Researcher: The target is an archaeal dinitrogenase iron-molybdenum cofactor biosynthesis protein, possibly just one domain of it: MKKIAFPVNDQKGIDGTISGHFGAAKYFFLVDVDEQSRDVKDQSFIDNPPHSLGGCMMPVRLLAENGANMLVVGGIGMRPLMGFRQAGITVMHNSNPDVTIGALVKDLDKLPIIDQSTCGGH

The starting design is an 82-residue minibinder: SEKMMKLFDLWARLWKELGEFVKKNAGDDPKKYEKVVDEFLDQKFEEIISELKKAGFEDPKASAEFFANFMKGDMLDYLHSQ

Predicted complex (target, then binder):
Amino acid sequence: MKKIAFPVNDQKGIDGTISGHFGAAKYFFLVDVDEQSRDVKDQSFIDNPPHSLGGCMMPVRLLAENGANMLVVGGIGMRPLMGFRQAGITVMHNSNPDVTIGALVKDLDKLPIIDQSTCGGH
Amino acid sequence: SEKMMKLFDLWARLWKELGEFVKKNAGDDPKKYEKVVDEFLDQKFEEIISELKKAGFEDPKASAEFFANFMKGDMLDYLHSQ
């Protein structure tokens, strides 16, 4: 069982798409997925806290306290990425803004992991 | 974990205090932000070391340097986005 977070601007659930930037998203959509079958076992929404309350560490704390294992983003800055890594949350990249969350869940193993060691370098 | 919870609690408290300190000492003048943020974090540095040591960080001074640098960058980005 994995809990996957998706930054979203509406509550369309698995029929929705992720926000382009996780920090600007209104909500996180949390999906409990069976790792073998890719069946959705539970789903919920939580509010994305305003950055005025703690900067980019607020979403890190929020997702960690809610038991998220993974986060799928269209884009993420270096500081929040490091924060999620320290909290043990794997960050994955989705380059297609039109793909539904349901489709992302089905093809979860095909999403590249955002990792400084795997992104190549300068 | 209890270490991460203590880190999150310290971060939230100091973030709020820093925001209040910036409002009081820099107002809305972006030219003052970095100096005022540095001033606050310098004043808090020994407290950060102490709290991270209590939380179980093996190298509390190095961890405090990381913490302060992260908070500085994060706060300056937030302030400039306003």
């Amino acid at each position: 069982m994995k809990k996957i977070a998706f930054p979203v601007n509406d509550q369309k659930g698995i029929d929705g798409t992720i926000s382009g930037h996780f920090g600007a998203a209104k909500y996180f959509f949390l999906v409990d997925v069976d790792e073998q079958s890719r069946d959705v076992k539970d789903q919920s929404f939580i509010d994305n806290p305003p950055h005025s309350l703690g900067g980019c560490m607020m979403p890190v704390r929020l997702l960690a306290e809610n038991g998220a294992n993974m986060l799928v983003v269209g884009g993420i800055g270096m500081r929040p990425l490091m924060g999620f890594r320290q909290a043990g949350i794997t960050v994955m990249h989705n380059s297609n803004p039109d793909v539904t969350i349901g489709a992302l869940v089905k093809d979860l193993d095909k999403l590249p992991i955002i990792d400084q060691s795997t992104c190549g370098g300068h | 974990s209890e270490k991460m919870m203590k880190l999150f609690d310290l971060w939230a408290r100091l973030w709020k205090e820093l925001g209040e300190f910036v409002k009081k000492n820099a107002g809305d003048d972006p030219k003052k932000y970095e100096k005022v943020v540095d001033e606050f974090l310098d004043q808090k540095f020994e407290e950060i070391i102490s709290e991270l040591k209590k939380a179980g960080f093996e190298d509390p001074k190095a961890s405090a340097e990381f913490f302060a640098n992260f908070m500085k960058g994060d706060m300056l980005d937030y302030l400039h986005s306003q």

Where do they meet?

Modeller: On the target, the site runs from His51, Ser52 and Leu53 through a Gly54-Gly55-Cys56 loop to helical residues between Met57 and Glu65, with another helical patch between Arg79 and Ala87. The binder faces it with its first and third helices. All structures and outcomes here are computed rather than measured, with each variant's predicted interface judged against that of the parent, the best design up to that point.

Researcher: What happens with Trp15→Phe and Tyr78→Phe in the binder?

Modeller: Predicted affinity is lower. In the parent, Trp15 on the first helix lies against the target's Leu53, Gly54 and Gly55 and hydrogen-bonds to its Ser52 backbone, while Tyr78 on the third touches its His51 and Ser52. Both swaps remove a hydrogen-bond donor, but the variant cannot be placed reliably, and the pair leaves the cause open.

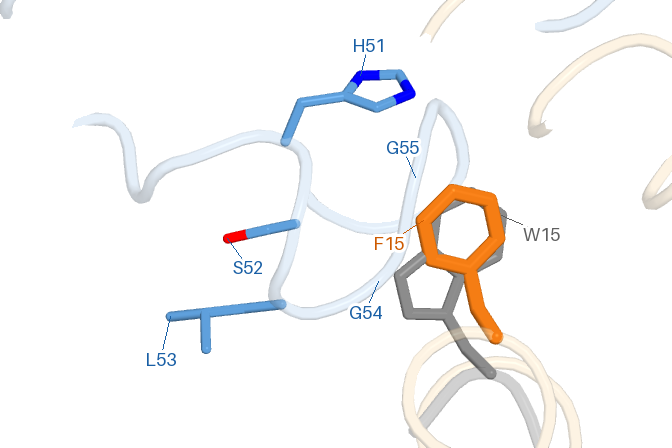
Trp15→Phe beside target residues His51 to Gly55, with the old side chain gray, the new one orange and the target blue. Only one of the repeated predictions is pictured each time, with dashes for its possible hydrogen bonds; only those that persist from model to model count as bonds in the text.

Researcher: And Trp15→Met by itself?

Modeller: That is predicted to be strongly deleterious, and the binder's position is uncertain. Glycines leave the target's backbone exposed, which suits a broad, flat ring. Methionine has neither that face nor the indole NH, which may explain the loss.

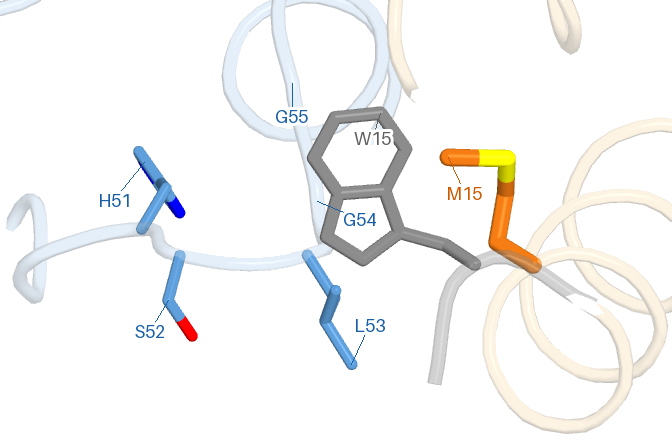
Trp15→Met with target residues His51 to Gly55.

Researcher: What about Ala12→Ile, on the first helix?

Modeller: The swap is computed to be favorable. Alanine only grazes the target's Arg61, whereas isoleucine reaches Gly54, Met58 and Arg61, probably filling spare room with nonpolar surface. Nearby, the binder's Met5 gains contact with Arg61 and its Phe8 trades Ala64 for Ala87, while its Asp74 slips off Gly55. This variant becomes the parent.

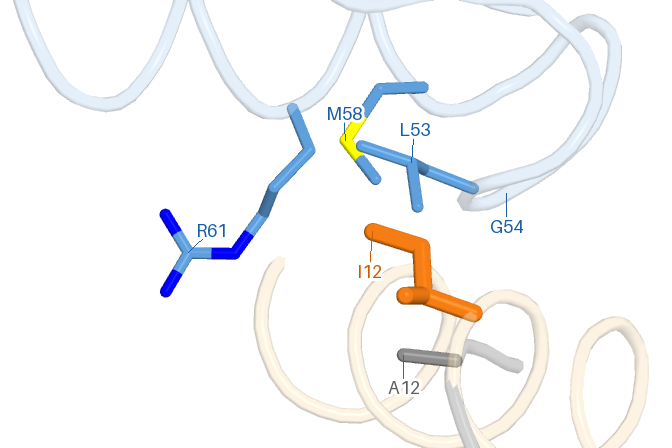
Ala12→Ile with the target's Leu53, Gly54, Met58 and Arg61.

Researcher: How does Met5→Ile fare?

Modeller: It is predicted to be harmful. Met5, near the start of the first helix, rests against the target's Arg61 and Glu65, and isoleucine keeps no consistent contact. The shorter, branched side chain seems to lack the reach.

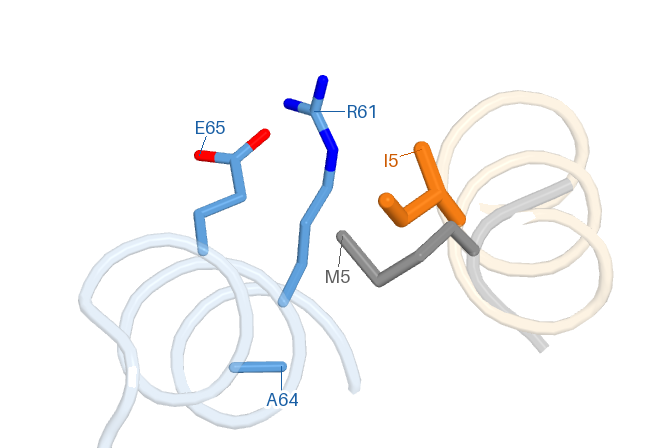
Met5→Ile with the target's Arg61, Ala64 and Glu65.

Researcher: And Phe8→Val, a turn further along?

Modeller: Predicted affinity is much lower. The ring spans the target's Met57, Val60, Arg61 and Ala87, and valine retains only Met57 and Arg61. The binder's Trp11 picks up Cys56, but its Met5 loses Glu65 and its Phe70 loses Met57. A small hydrophobic residue apparently leaves this patch underfilled.

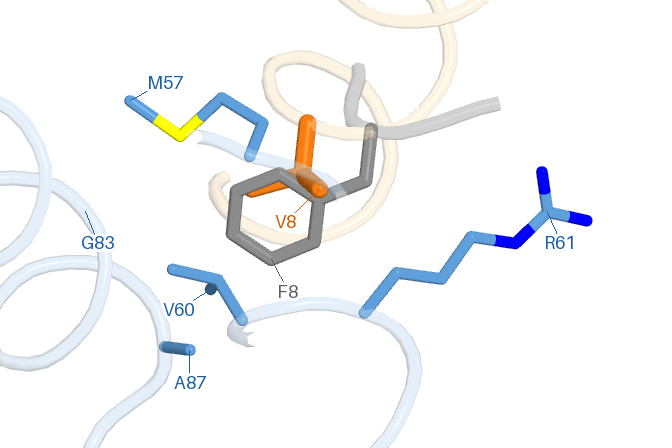
Phe8→Val with the target's Met57, Val60, Arg61, Gly83 and Ala87.

Researcher: What does Asp77→Leu do on the third helix?

Modeller: It is computed to be unfavorable. Asp77 forms a salt bridge with the target's Arg79, and uncharged leucine finds no lasting partner. The binder's Asp74 regains Gly55, but that seems too little to replace the charge pair.

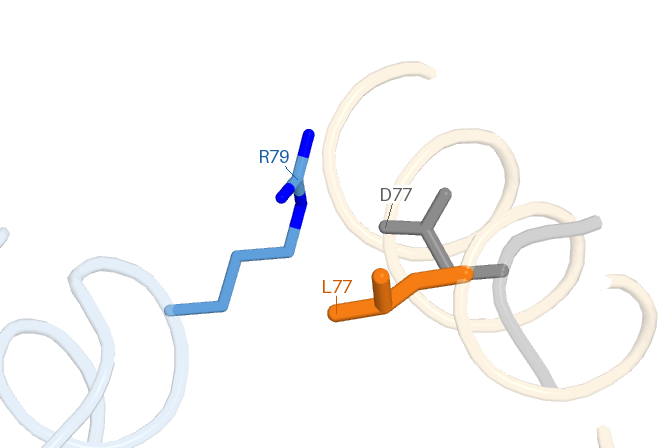
Asp77→Leu with the target's Arg79.

Researcher: What about Phe70→Lys?

Modeller: This one is predicted to be very harmful. Phe70, also on the third helix, sits against the target's Met57, Arg79 and Met82. The variant has no dependable placement, but a positive charge between two methionines and an arginine would plausibly be both repelled and poorly solvated.

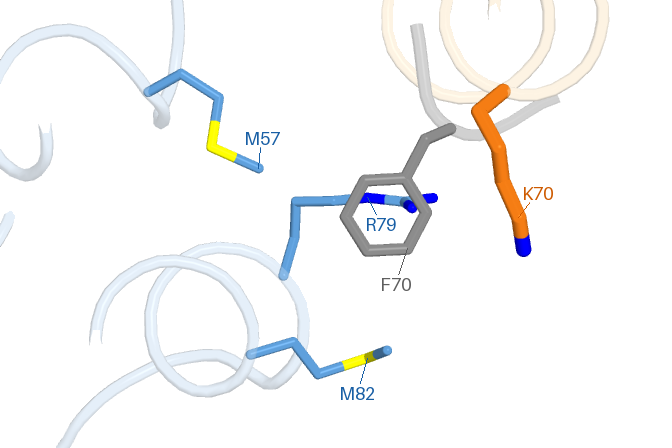
Phe70→Lys with the target's Met57, Arg79 and Met82.

Researcher: Suppose Met5→Glu is combined with Phe8→Ile.

Modeller: Together they are computed to be highly unfavorable. Glu5 makes no persistent contact, even with the target's Arg61 nearby. Ile8 touches only Arg61, giving up Met57, Val60 and Ala87, and the binder's Phe70 again loses Met57. This resembles the valine result at position 8, although either swap could contribute.

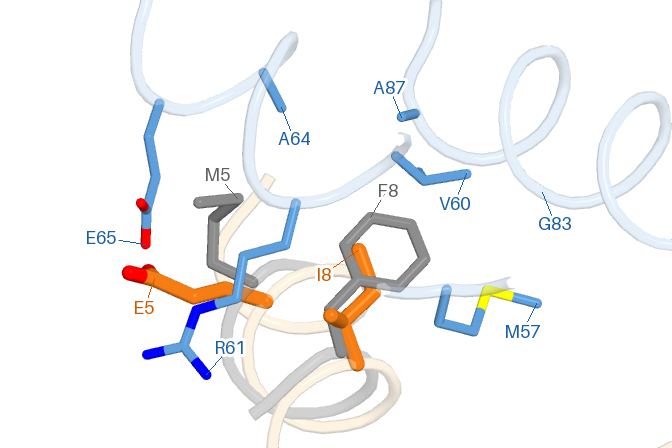
Met5→Glu and Phe8→Ile with target residues including Met57, Val60, Arg61, Glu65 and Ala87.

Researcher: And Asp74→Tyr with Asp77→Glu?

Modeller: Predicted affinity is far lower. In the parent, Asp74 nestles against the target's Cys56 and hydrogen-bonds to its backbone and to His51. Tyrosine may be too bulky there, and glutamate keeps the charge facing the target's Arg79 but changes its reach. With the complex so uncertain, neither idea can be checked.

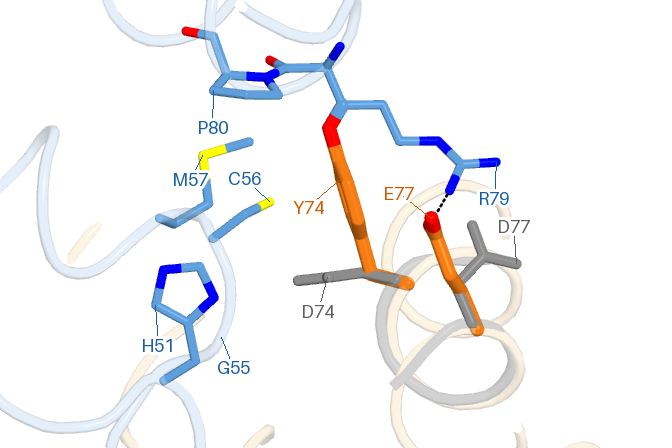
Asp74→Tyr and Asp77→Glu with target residues including His51, Cys56 and Arg79.

Researcher: What comes of Asp9→Ser with Asp77→Ile?

Modeller: The pair is predicted to be severely deleterious, with no trustworthy binding position. It removes the carboxylates from two salt bridges: Asp9 on the first helix with the target's Arg61, and Asp77 with its Arg79. Losing both is a likely reason, though the share due to Asp9 is unknown.

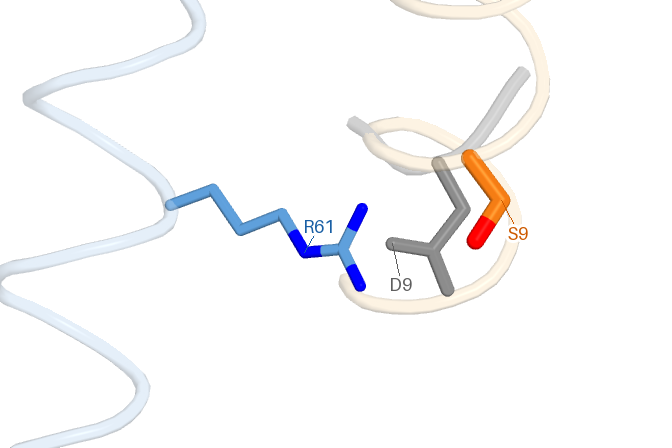
Asp9→Ser with the target's Arg61.

Researcher: How about Met5→Phe and Asp9→Val?

Modeller: Again, predicted affinity is much lower. Both parent residues engage the target's Arg61, Met5 by lying alongside it and Asp9 through charge. Valine cannot form the salt bridge, and a rigid ring may fit less easily than methionine. The variant's placement is too doubtful to say more.

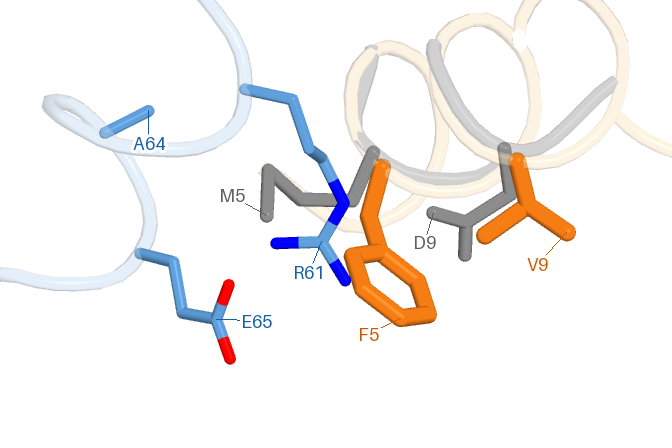
Met5→Phe and Asp9→Val, laid onto the parent's pose, with the target's Arg61, Ala64 and Glu65.

Researcher: What is the effect of Ile12→Thr?

Modeller: It is predicted to be about neutral. Threonine exchanges isoleucine's contacts with the target's Gly54, Met58 and Arg61 for a hydrogen bond to Arg61. Among other shifts, the binder's Phe8 gains a backbone hydrogen bond with Arg61, while its Met5 loses that arginine and its Phe70 loses Met82. Polar gains may balance the lost packing. The parent keeps Ile12.

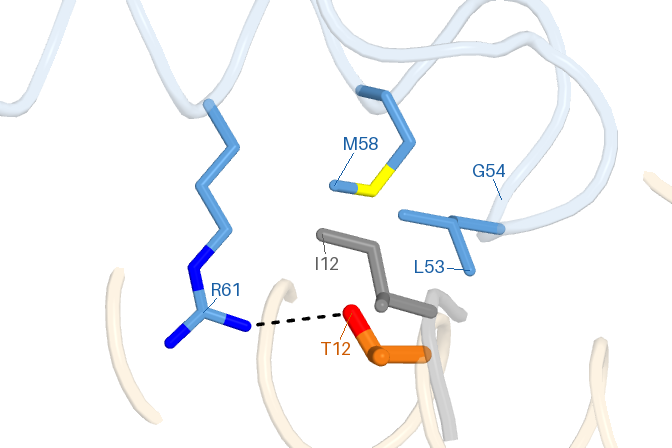
Ile12→Thr with the target's Leu53, Gly54, Met58 and Arg61.

Researcher: And Met4→Asn together with Tyr78→Phe?

Modeller: Predicted affinity is higher, and both swaps carry forward. Met4 simply touches the target's Gln86, whereas the asparagine amide also hydrogen-bonds to its side chain and backbone. The binder's Leu7 now meets Gln86 too. Phe78 keeps tyrosine's contacts with the target's His51 and Ser52, so the hydroxyl looks dispensable. The new hydrogen bonds are a plausible source of the gain, but neither swap appears alone.

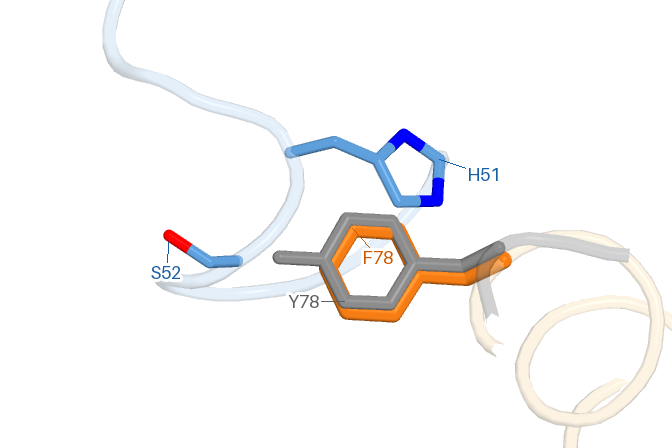
Tyr78→Phe with the target's His51 and Ser52.

Researcher: What about Ile12→Val with Phe70→Asn?

Modeller: They are computed to be very unfavorable, and the binder's placement is unresolved. Valine shortens the side chain facing the target's Gly54, Met58 and Arg61, while asparagine puts a small polar group where a ring meets its Arg79 and Met82. Since position 12 tolerates threonine, I suspect position 70 more, without proof.

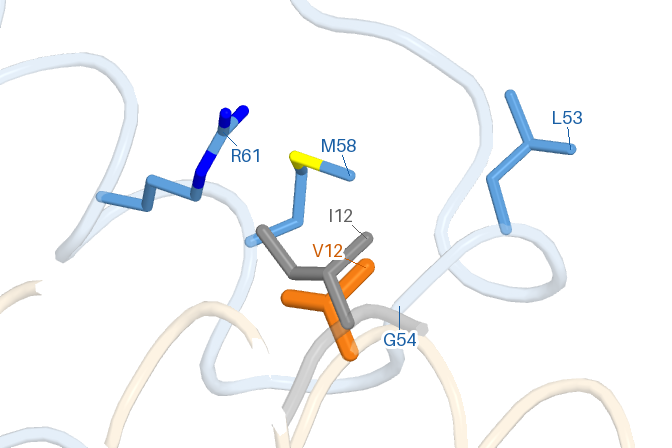
Ile12→Val, from the variant with Asn70, beside the target's Leu53, Gly54, Met58 and Arg61.

Researcher: And if Ile12→Val comes with Phe70→Gln?

Modeller: That is also predicted to be very harmful. Val12 holds only the target's Met58, and Gln70 just brushes Arg79 and Met82. The binder's Asn4 and Leu7 lose their packing against Gln86, and its Met5 leaves Arg61. The interface appears to loosen on both helices, with the blame undivided.

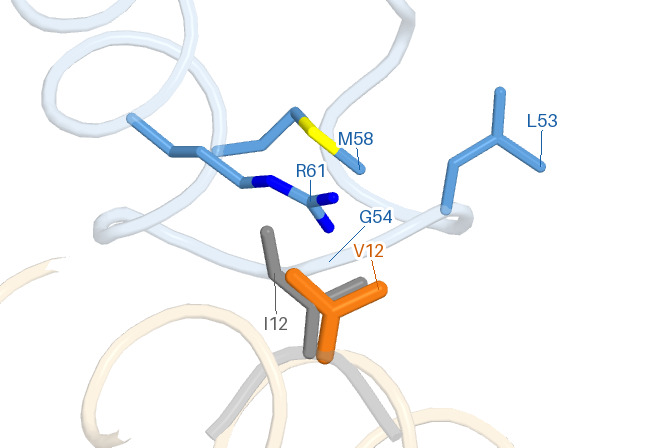
Ile12→Val, from the variant with Gln70, beside the target's Leu53, Gly54, Met58 and Arg61.

Researcher: How do Phe70→Met and His80→Arg fare?

Modeller: They are predicted to be strongly beneficial, and this variant becomes the parent. Met70 touches the target's Arg79 and Met82 just as phenylalanine does, and neither histidine nor arginine at binder position 80, on the third helix, keeps hold of the target. The contacts therefore don't explain the gain. A flexible nonpolar chain may fit better, or Arg80 may act indirectly.

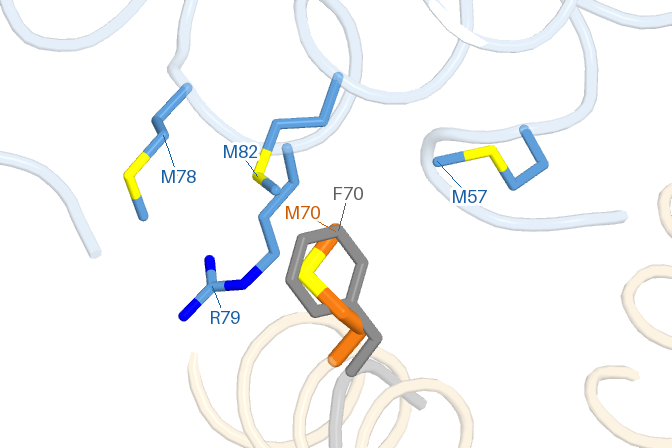
Phe70→Met with the target's Met57, Met78, Arg79 and Met82.

Researcher: What does Trp15→Gln do?

Modeller: Predicted affinity is far lower. In this parent, tryptophan covers the target's His51, Gly54 and Gly55 and hydrogen-bonds to the backbone of His51 and Ser52. Glutamine bonds to the backbone of His51, Gly54 and Gly55 and still touches the glycines, but loses the Ser52 bond and the packing against His51. Backbone hydrogen bonds alone seem unable to replace the large indole.

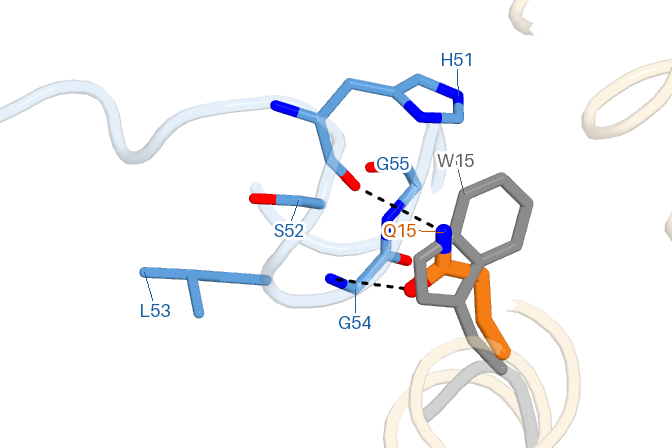
Trp15→Gln with target residues His51 to Gly55.

Researcher: And Phe8→Tyr with Phe66→Glu?

Modeller: The combination is computed to be unfavorable. Tyr8 keeps the target's Met57, Val60 and Arg61 but loses Gln86 and Ala87, and the binder's Asn4 and Leu7 also lose contacts with Gln86. On the third helix, Phe66 leans on the target's Met82, which glutamate hardly reaches. Both swaps add polarity at largely nonpolar contacts, so either could be responsible.

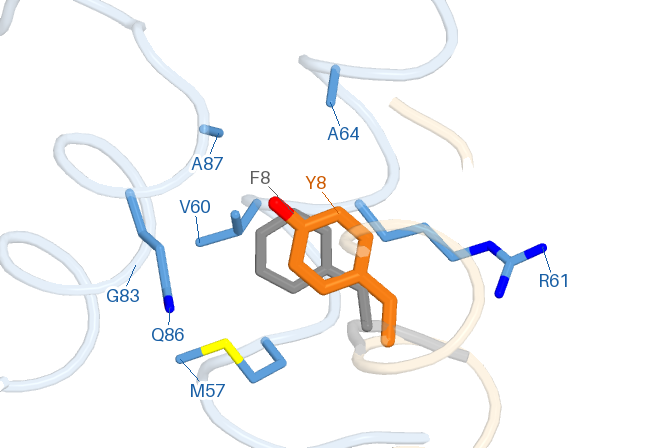
Phe8→Tyr with target residues including Met57, Val60, Arg61, Gln86 and Ala87.

Researcher: Which design comes out best overall?

Modeller: The one carrying Met4→Asn, Ala12→Ile, Phe70→Met, Tyr78→Phe and His80→Arg. Its predicted affinity is much higher than the starting design's, and its interface is modelled with confidence. Its sequence is: SEKNMKLFDLWIRLWKELGEFVKKNAGDDPKKYEKVVDEFLDQKFEEIISELKKAGFEDPKASAEFFANMMKGDMLDFLRSQ

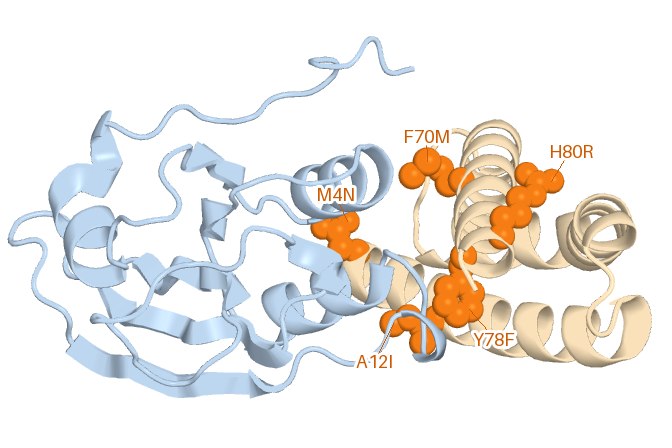
The whole final complex, with the target pale blue, the binder pale orange and the side chains that differ from the start as orange spheres.

Researcher: So what does this target want from a binder?

Modeller: On the binder's first helix, the predictions favor two large aromatics: Phe8 across the target's Met57, Val60, Arg61 and Ala87, and Trp15 over its glycine loop. Between them, position 12 does better with isoleucine than alanine, and threonine serves about as well. Long, flexible Met5 suits the target's Arg61, and Asn4 offers an amide to its Gln86.

On the third helix, they favor a nonpolar residue at position 70 against the target's Arg79 and Met82, with methionine, accompanied by Arg80, doing best. The best design also keeps rings at 66 and 78, and Asp74 at the target's His51 and Cys56. Aspartates at 9 and 77 pair with the target's Arg61 and Arg79, with firmer evidence for 77. The predictions argue against shrinking the aromatics at 8 and 15, putting polar or charged side chains at 70, and removing the charges that face those two arginines.